The target was the catalytic subunit of molybdopterin synthase: MADIDVKLLPETLDPVHEHAAFLACFGHLGAVTAFTGVVRAAAKDAIVDYLYLDWYPGMTEASMTAIAEMAAERFDVAALVIRHRCAEVKSGQPVVFVAAASAHRRAAFEAVDYMMDRLKSEAALWKREVGPEIDRWIEPTGKDAEDLQRWSKP

The starting design was a 70-residue minibinder: SEEEEREERVRNMRAKIRRQVDGFKELLEAGRISKEDIAEFFRRMKEMFAENGLHENAEHLEKLMKELGL

The two are predicted to dock like this:
Amino acid sequence: MADIDVKLLPETLDPVHEHAAFLACFGHLGAVTAFTGVVRAAAKDAIVDYLYLDWYPGMTEASMTAIAEMAAERFDVAALVIRHRCAEVKSGQPVVFVAAASAHRRAAFEAVDYMMDRLKSEAALWKREVGPEIDRWIEPTGKDAEDLQRWSKP
Amino acid sequence: SEEEEREERVRNMRAKIRRQVDGFKELLEAGRISKEDIAEFFRRMKEMFAENGLHENAEHLEKLMKELGL
């Protein structure tokens, strides 16, 4: 049974601290991998000052926890972490940290990749990007759906 | 073309909404969230769609809520 730890954070995410804590607890397993997503200062056609991530207490975390549980069922991993920001996240700030620990490198990599694809497409979370010339909803793309389809096979 | 791109954007949004609804149904059946939680989340999302001129998406969401008995 995998150790699953999922938190939705209305305040600052510190990926360096999260990574160090995860290694301290689970590094003995042999393979640890992590992904950090950071808000970029530019979208395709405009400067971005911040993202606003709209969420619902309890429900958003439940949807993210379910994603981690699905990853633990699918991949041979012993520990999984999700830390996701909500509310306002300024450009340059981390918005998401996902980590997995396993005896096997491939399982750890695939679990993180899987959870990121599922979070982007399925989590109960919606995003706005705001800047001097934009204030707009971030729309899903066909690429999001294609990335998710990678996991449709056993 | 611009029309093809617009149609693709609508399809992508509807697909995402459907995936979220499917996930909510499973969480509801597992007792992890309530119908009231789902209704409130979608009410906020519908308001946001309407405020940003995304009326087709708001209408689609309204139909999905009705299918769920919300």

The site on the target combined a helical stretch from M59 to E69, a segment from K120 to W126, and flanking patches around Y56 and from W137 to T141. The binder met it mainly with its first two helices. Every structure and every effect on binding described here came from computation, not experiment.

The first variant swapped F to L at position 41, and predicted binding came out weaker than for the starting design. In the binder's second helix, F41 had lain against the target's Y56, M59, A124 and W126. Leucine reached only Y56 and M59, which suggested that this spot needed the span of an aromatic ring.

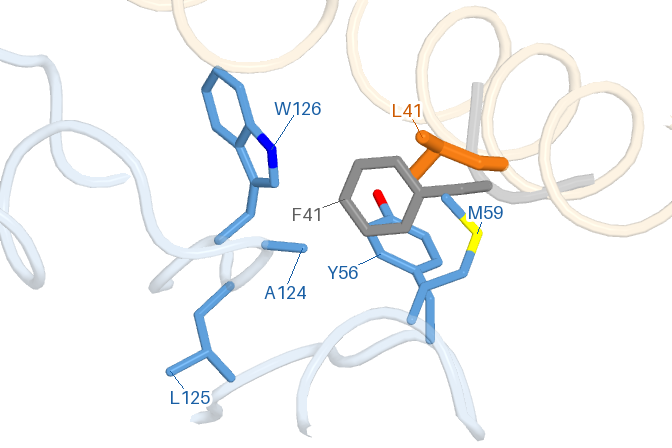
F to L at position 41 near the target's Y56, M59, A124 and W126, with the old side chain gray, the new one orange and target residues blue. Each close-up shows one of several predicted models, with close polar atoms joined by dashes; only those that persist from model to model count as bonds in the text.

The verdict on G to I at position 23 was improved binding in the model. Glycine, in the first helix, had made no steady contact, whereas isoleucine settled against the target's S63, I67 and E122. It probably helped by filling an empty space with nonpolar surface. This became the best design so far.

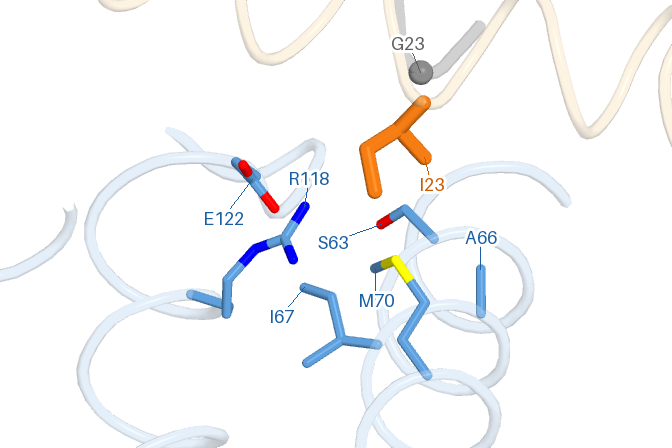
G to I at position 23, with the target's S63, I67 and E122.

After R to K at position 19, L to I at position 27 and F to I at position 41, predicted binding deteriorated sharply. The original residues had touched the target around E122, at A62 and around Y56, respectively. The variant could not be placed reliably on the target, so its contacts offered no explanation.

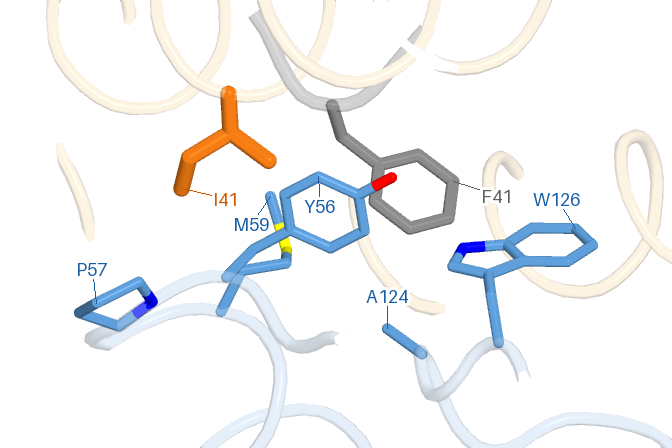
F to I at position 41, with the target's Y56, M59, A124 and W126.

With I to W at position 23, R to L at position 32 and N to W at position 52, the binder was predicted to hold the target far more loosely. The binder's W23 reached the target's A66 and M70 but left S63, and its W52 added the target's R136. Leucine at loop position 32 gave up arginine's salt bridge to the target's E69. The lost charge pair or the added bulk could have been responsible.

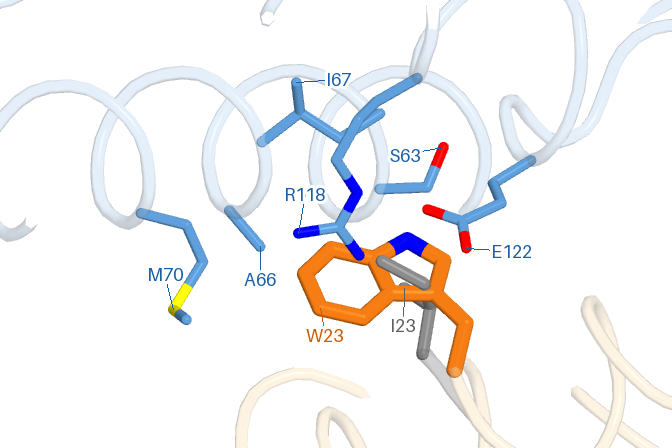
I to W at position 23, with the target's S63, A66, I67, M70 and E122.

A variant with I to V at position 23, I to V at position 33 and N to Q at position 52 probably bound about as well as the best design so far, according to the model. The binder's V23 kept the target's S63 and E122 but missed I67, while V33 and Q52 still met the target's M59 and W137. These conservative swaps seemed tolerated but were not kept.

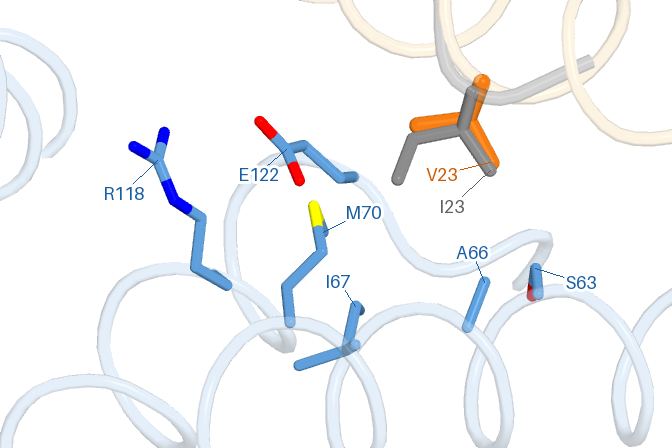
I to V at position 23, with the target's S63, I67 and E122.

Swapping Q to T at position 20 and N to Y at position 57 gave a variant predicted to outperform the best design so far. Glutamine had hydrogen-bonded to the target's backbone at A123; the shorter threonine bonded at E122 instead and nestled against A124. In the third helix, tyrosine reached the target's E139 with a hydrogen bond where asparagine had made no steady contact. Either could have supplied the gain, and both were carried forward.

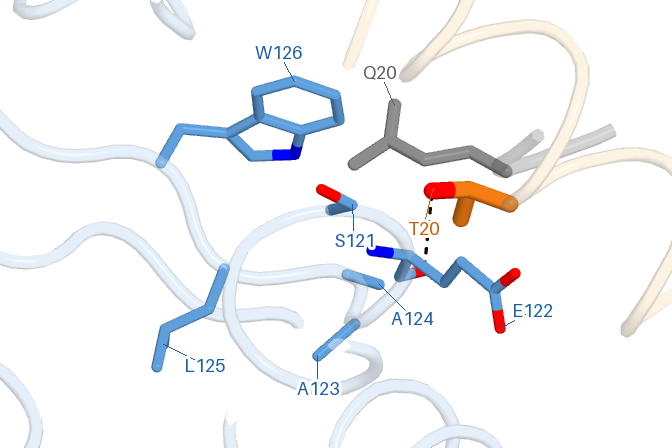
Q to T at position 20, beside the target's S121 to W126.

With M to L at position 48, computed binding came out about equal. Methionine had touched the target's W126 and W137, and leucine kept W137 while trading W126 for D54. One nonpolar side chain apparently served as well as the other, and methionine stayed.

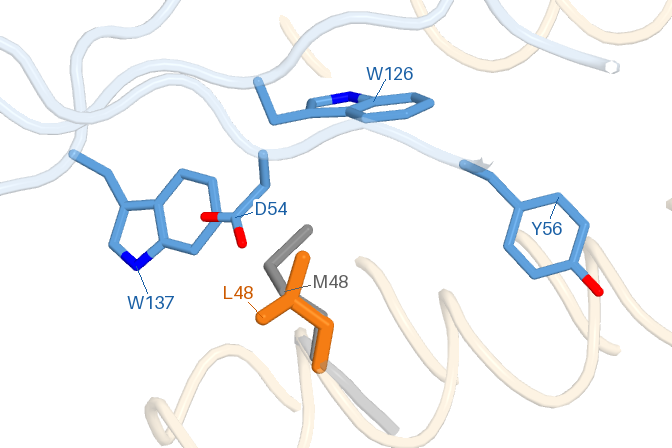
M to L at position 48, with the target's D54, W126 and W137.

For N to W at position 12 together with I to W at position 33, the predicted verdict was greatly reduced binding. The binder's W12 covered the target's P140, T141, G142 and A145 but lost asparagine's hydrogen bonds to the backbone there. Its W33 shifted from the target's M59 to A62, and its L27 lost contact with A62 and A66. The large rings may have displaced interactions worth more than those they added.

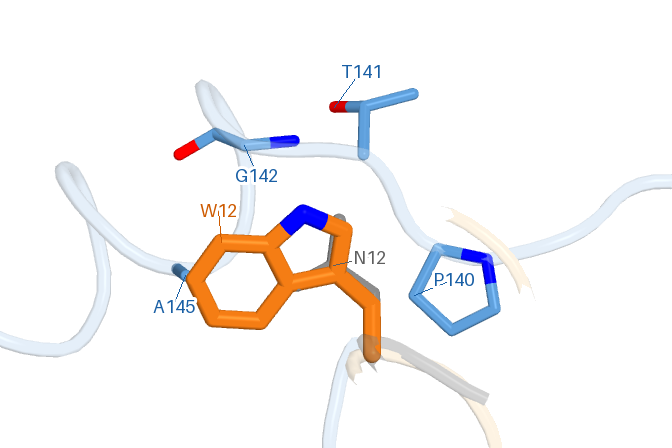
N to W at position 12, with the target's P140, T141, G142 and A145.

Modelled binding after R to I at position 9 and I to F at position 17 deteriorated. Arginine had formed a salt bridge with the target's E139, and isoleucine made no steady contact in its place. Position 17 touched the target's W126 both before and after. The missing salt bridge was a plausible cause, though it was not tested alone.

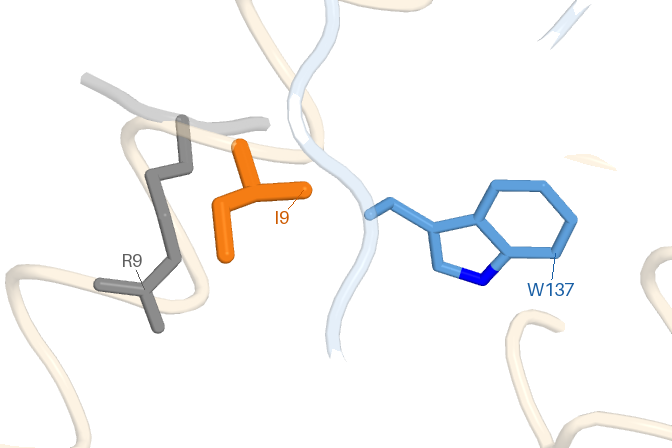
R to I at position 9 near the target's W137, with the old binder laid onto the new pose.

Once K to Y at position 16, I to N at position 38 and Y to K at position 57 were introduced, the binder was expected to bind much more loosely. The binder's K16 had hydrogen-bonded to the target's L125 backbone, Y57 had bonded to E139, and I38 had only grazed M59. No dependable pose emerged to show which change mattered.

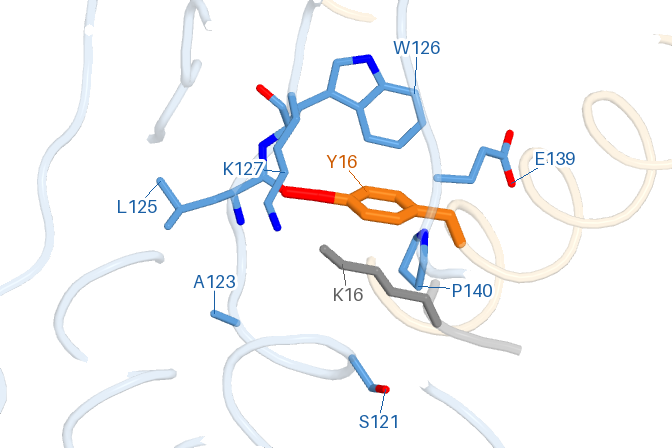
K to Y at position 16, with the target's S121, L125, W126 and P140.

The variant with E to V at position 8, F to Y at position 24 and L to F at position 27 probably bound far worse, by the model's estimate. The binder's E8 had been peripheral, but F24 and L27 had rested on the target's helix from M59 to A66. Larger side chains may have crowded that helix, though the pose was too uncertain to tell.

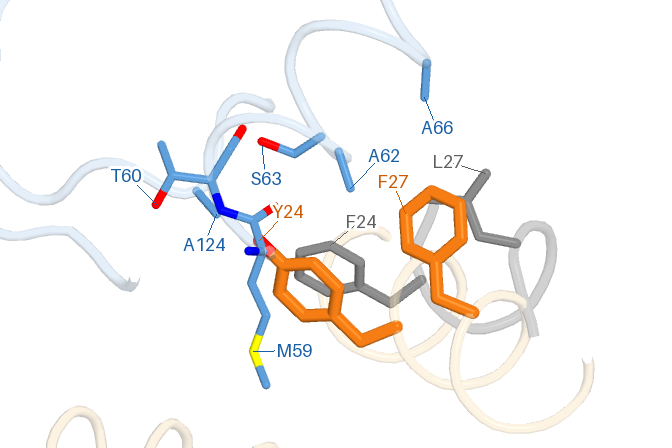
F to Y at position 24 and L to F at position 27, with the target's M59, A62, S63, A66 and A124.

With K to R at position 16, F to Y at position 41 and R to Y at position 44, predicted binding surpassed the best design so far. Lysine had bonded to the target's backbone at L125; arginine, whose tip can donate hydrogen bonds in several directions, added K120, S121 and A123. The binder's Y41 kept an aromatic ring on the target's Y56 and M59, reached A124 and hydrogen-bonded to W126. Its Y44 stayed on the target's Y56 and added a hydrogen bond to D54. All three were carried forward, their individual shares unknown.

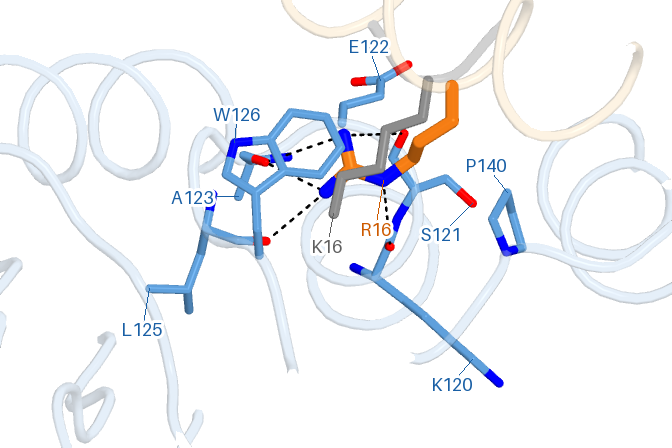
K to R at position 16, with the target's K120, S121, E122, A123, L125, W126 and P140.

With N to Y at position 12 and N to L at position 52, binding came out weaker in the prediction. Tyrosine, like tryptophan before it, spread onto the target's G142 and A145. Leucine still touched the target's W137 but could not keep asparagine's hydrogen bond to it. Again, covering more surface had not made up for whatever was lost.

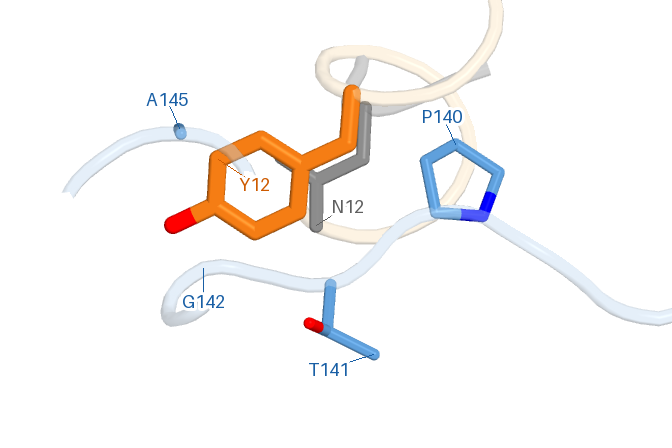
N to Y at position 12, with the target's P140, T141, G142 and A145.

The computed verdict on F to L at position 24 was unchanged binding. Leucine kept the target's M59 but let go of S63 and A124, while the binder's T20 gained a hydrogen bond to the target's A123 backbone. The changes may have offset each other, and phenylalanine stayed.

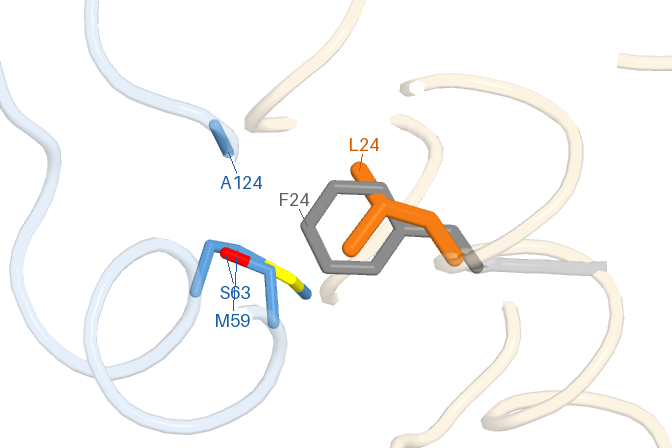
F to L at position 24, with the target's M59, S63 and A124.

After R to N at position 16, Y to W at position 44 and F to V at position 49, predicted binding fell steeply. Of arginine's bonds to the target's backbone, the short asparagine kept only the one at S121. The binder's W44 touched more of the target but lost the hydrogen bond to D54, and V49 no longer reached the target's W126. Any of these losses could have contributed.

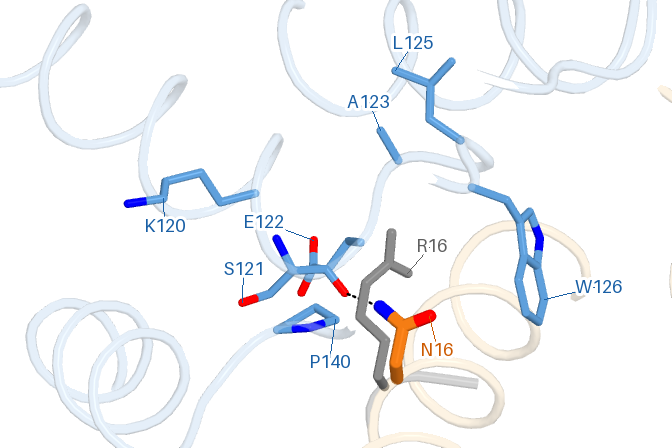
R to N at position 16, with the target's K120, S121, E122, A123, L125, W126 and P140.

With I to T at position 38 and M to F at position 48, the binder was predicted to bind as before. Position 38 still only brushed the target's M59, and phenylalanine met the same D54, W126 and W137 as methionine had. The binder's Y41 lost its hydrogen bond to the target's W126 with no evident net cost. Neither swap was kept.

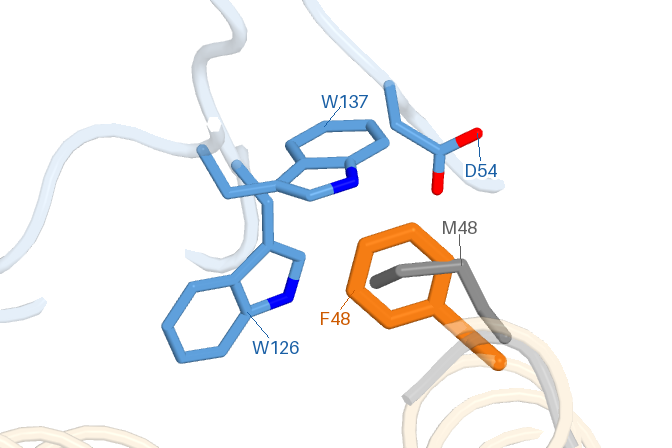
M to F at position 48, with the target's D54, W126 and W137.

The best design overall carried R16, T20, I23, Y41, Y44 and Y57. It was predicted to bind far better than the starting design, with a confidently modelled interface, although Y57 no longer showed a steady target contact.

Its sequence was: SEEEEREERVRNMRARIRRTVDIFKELLEAGRISKEDIAEYFRYMKEMFAENGLHEYAEHLEKLMKELGL

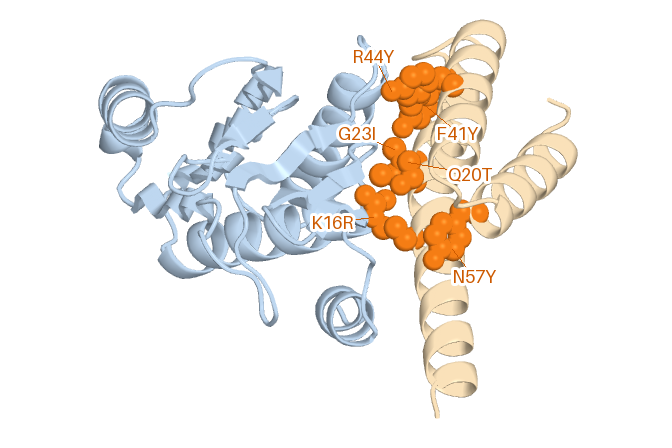
The whole final complex, with the target pale blue, the binder pale orange and side chains that differ from the start as orange spheres.

For this target, the predictions favored a binder that paired nonpolar packing with well-placed hydrogen bonds. The clearest evidence came from single swaps: position 23 did better with a branched nonpolar side chain against the target's S63 and I67 than with glycine, and position 41 did better with an aromatic ring than with leucine. Grouped swaps pointed to arginine at 16 and threonine at 20 for the target's backbone from K120 to L125, and to tyrosines at 41 and 44 around its Y56 and D54. Binder positions 17, 45, 48 and 49 gathered nonpolar side chains around the target's W126. Position 48 accepted methionine, leucine or phenylalanine, and position 24 accepted leucine as well as phenylalanine.

The predictions also favored keeping the binder's R9 and R32 opposite the target's E139 and E69, along with leucine at 27 and polar side chains at 12 and 52, though these were only changed in combination. They disfavored trading salt bridges or hydrogen bonds for bulk: every variant that introduced a tryptophan was predicted to bind far worse, even where the new ring touched more of the target.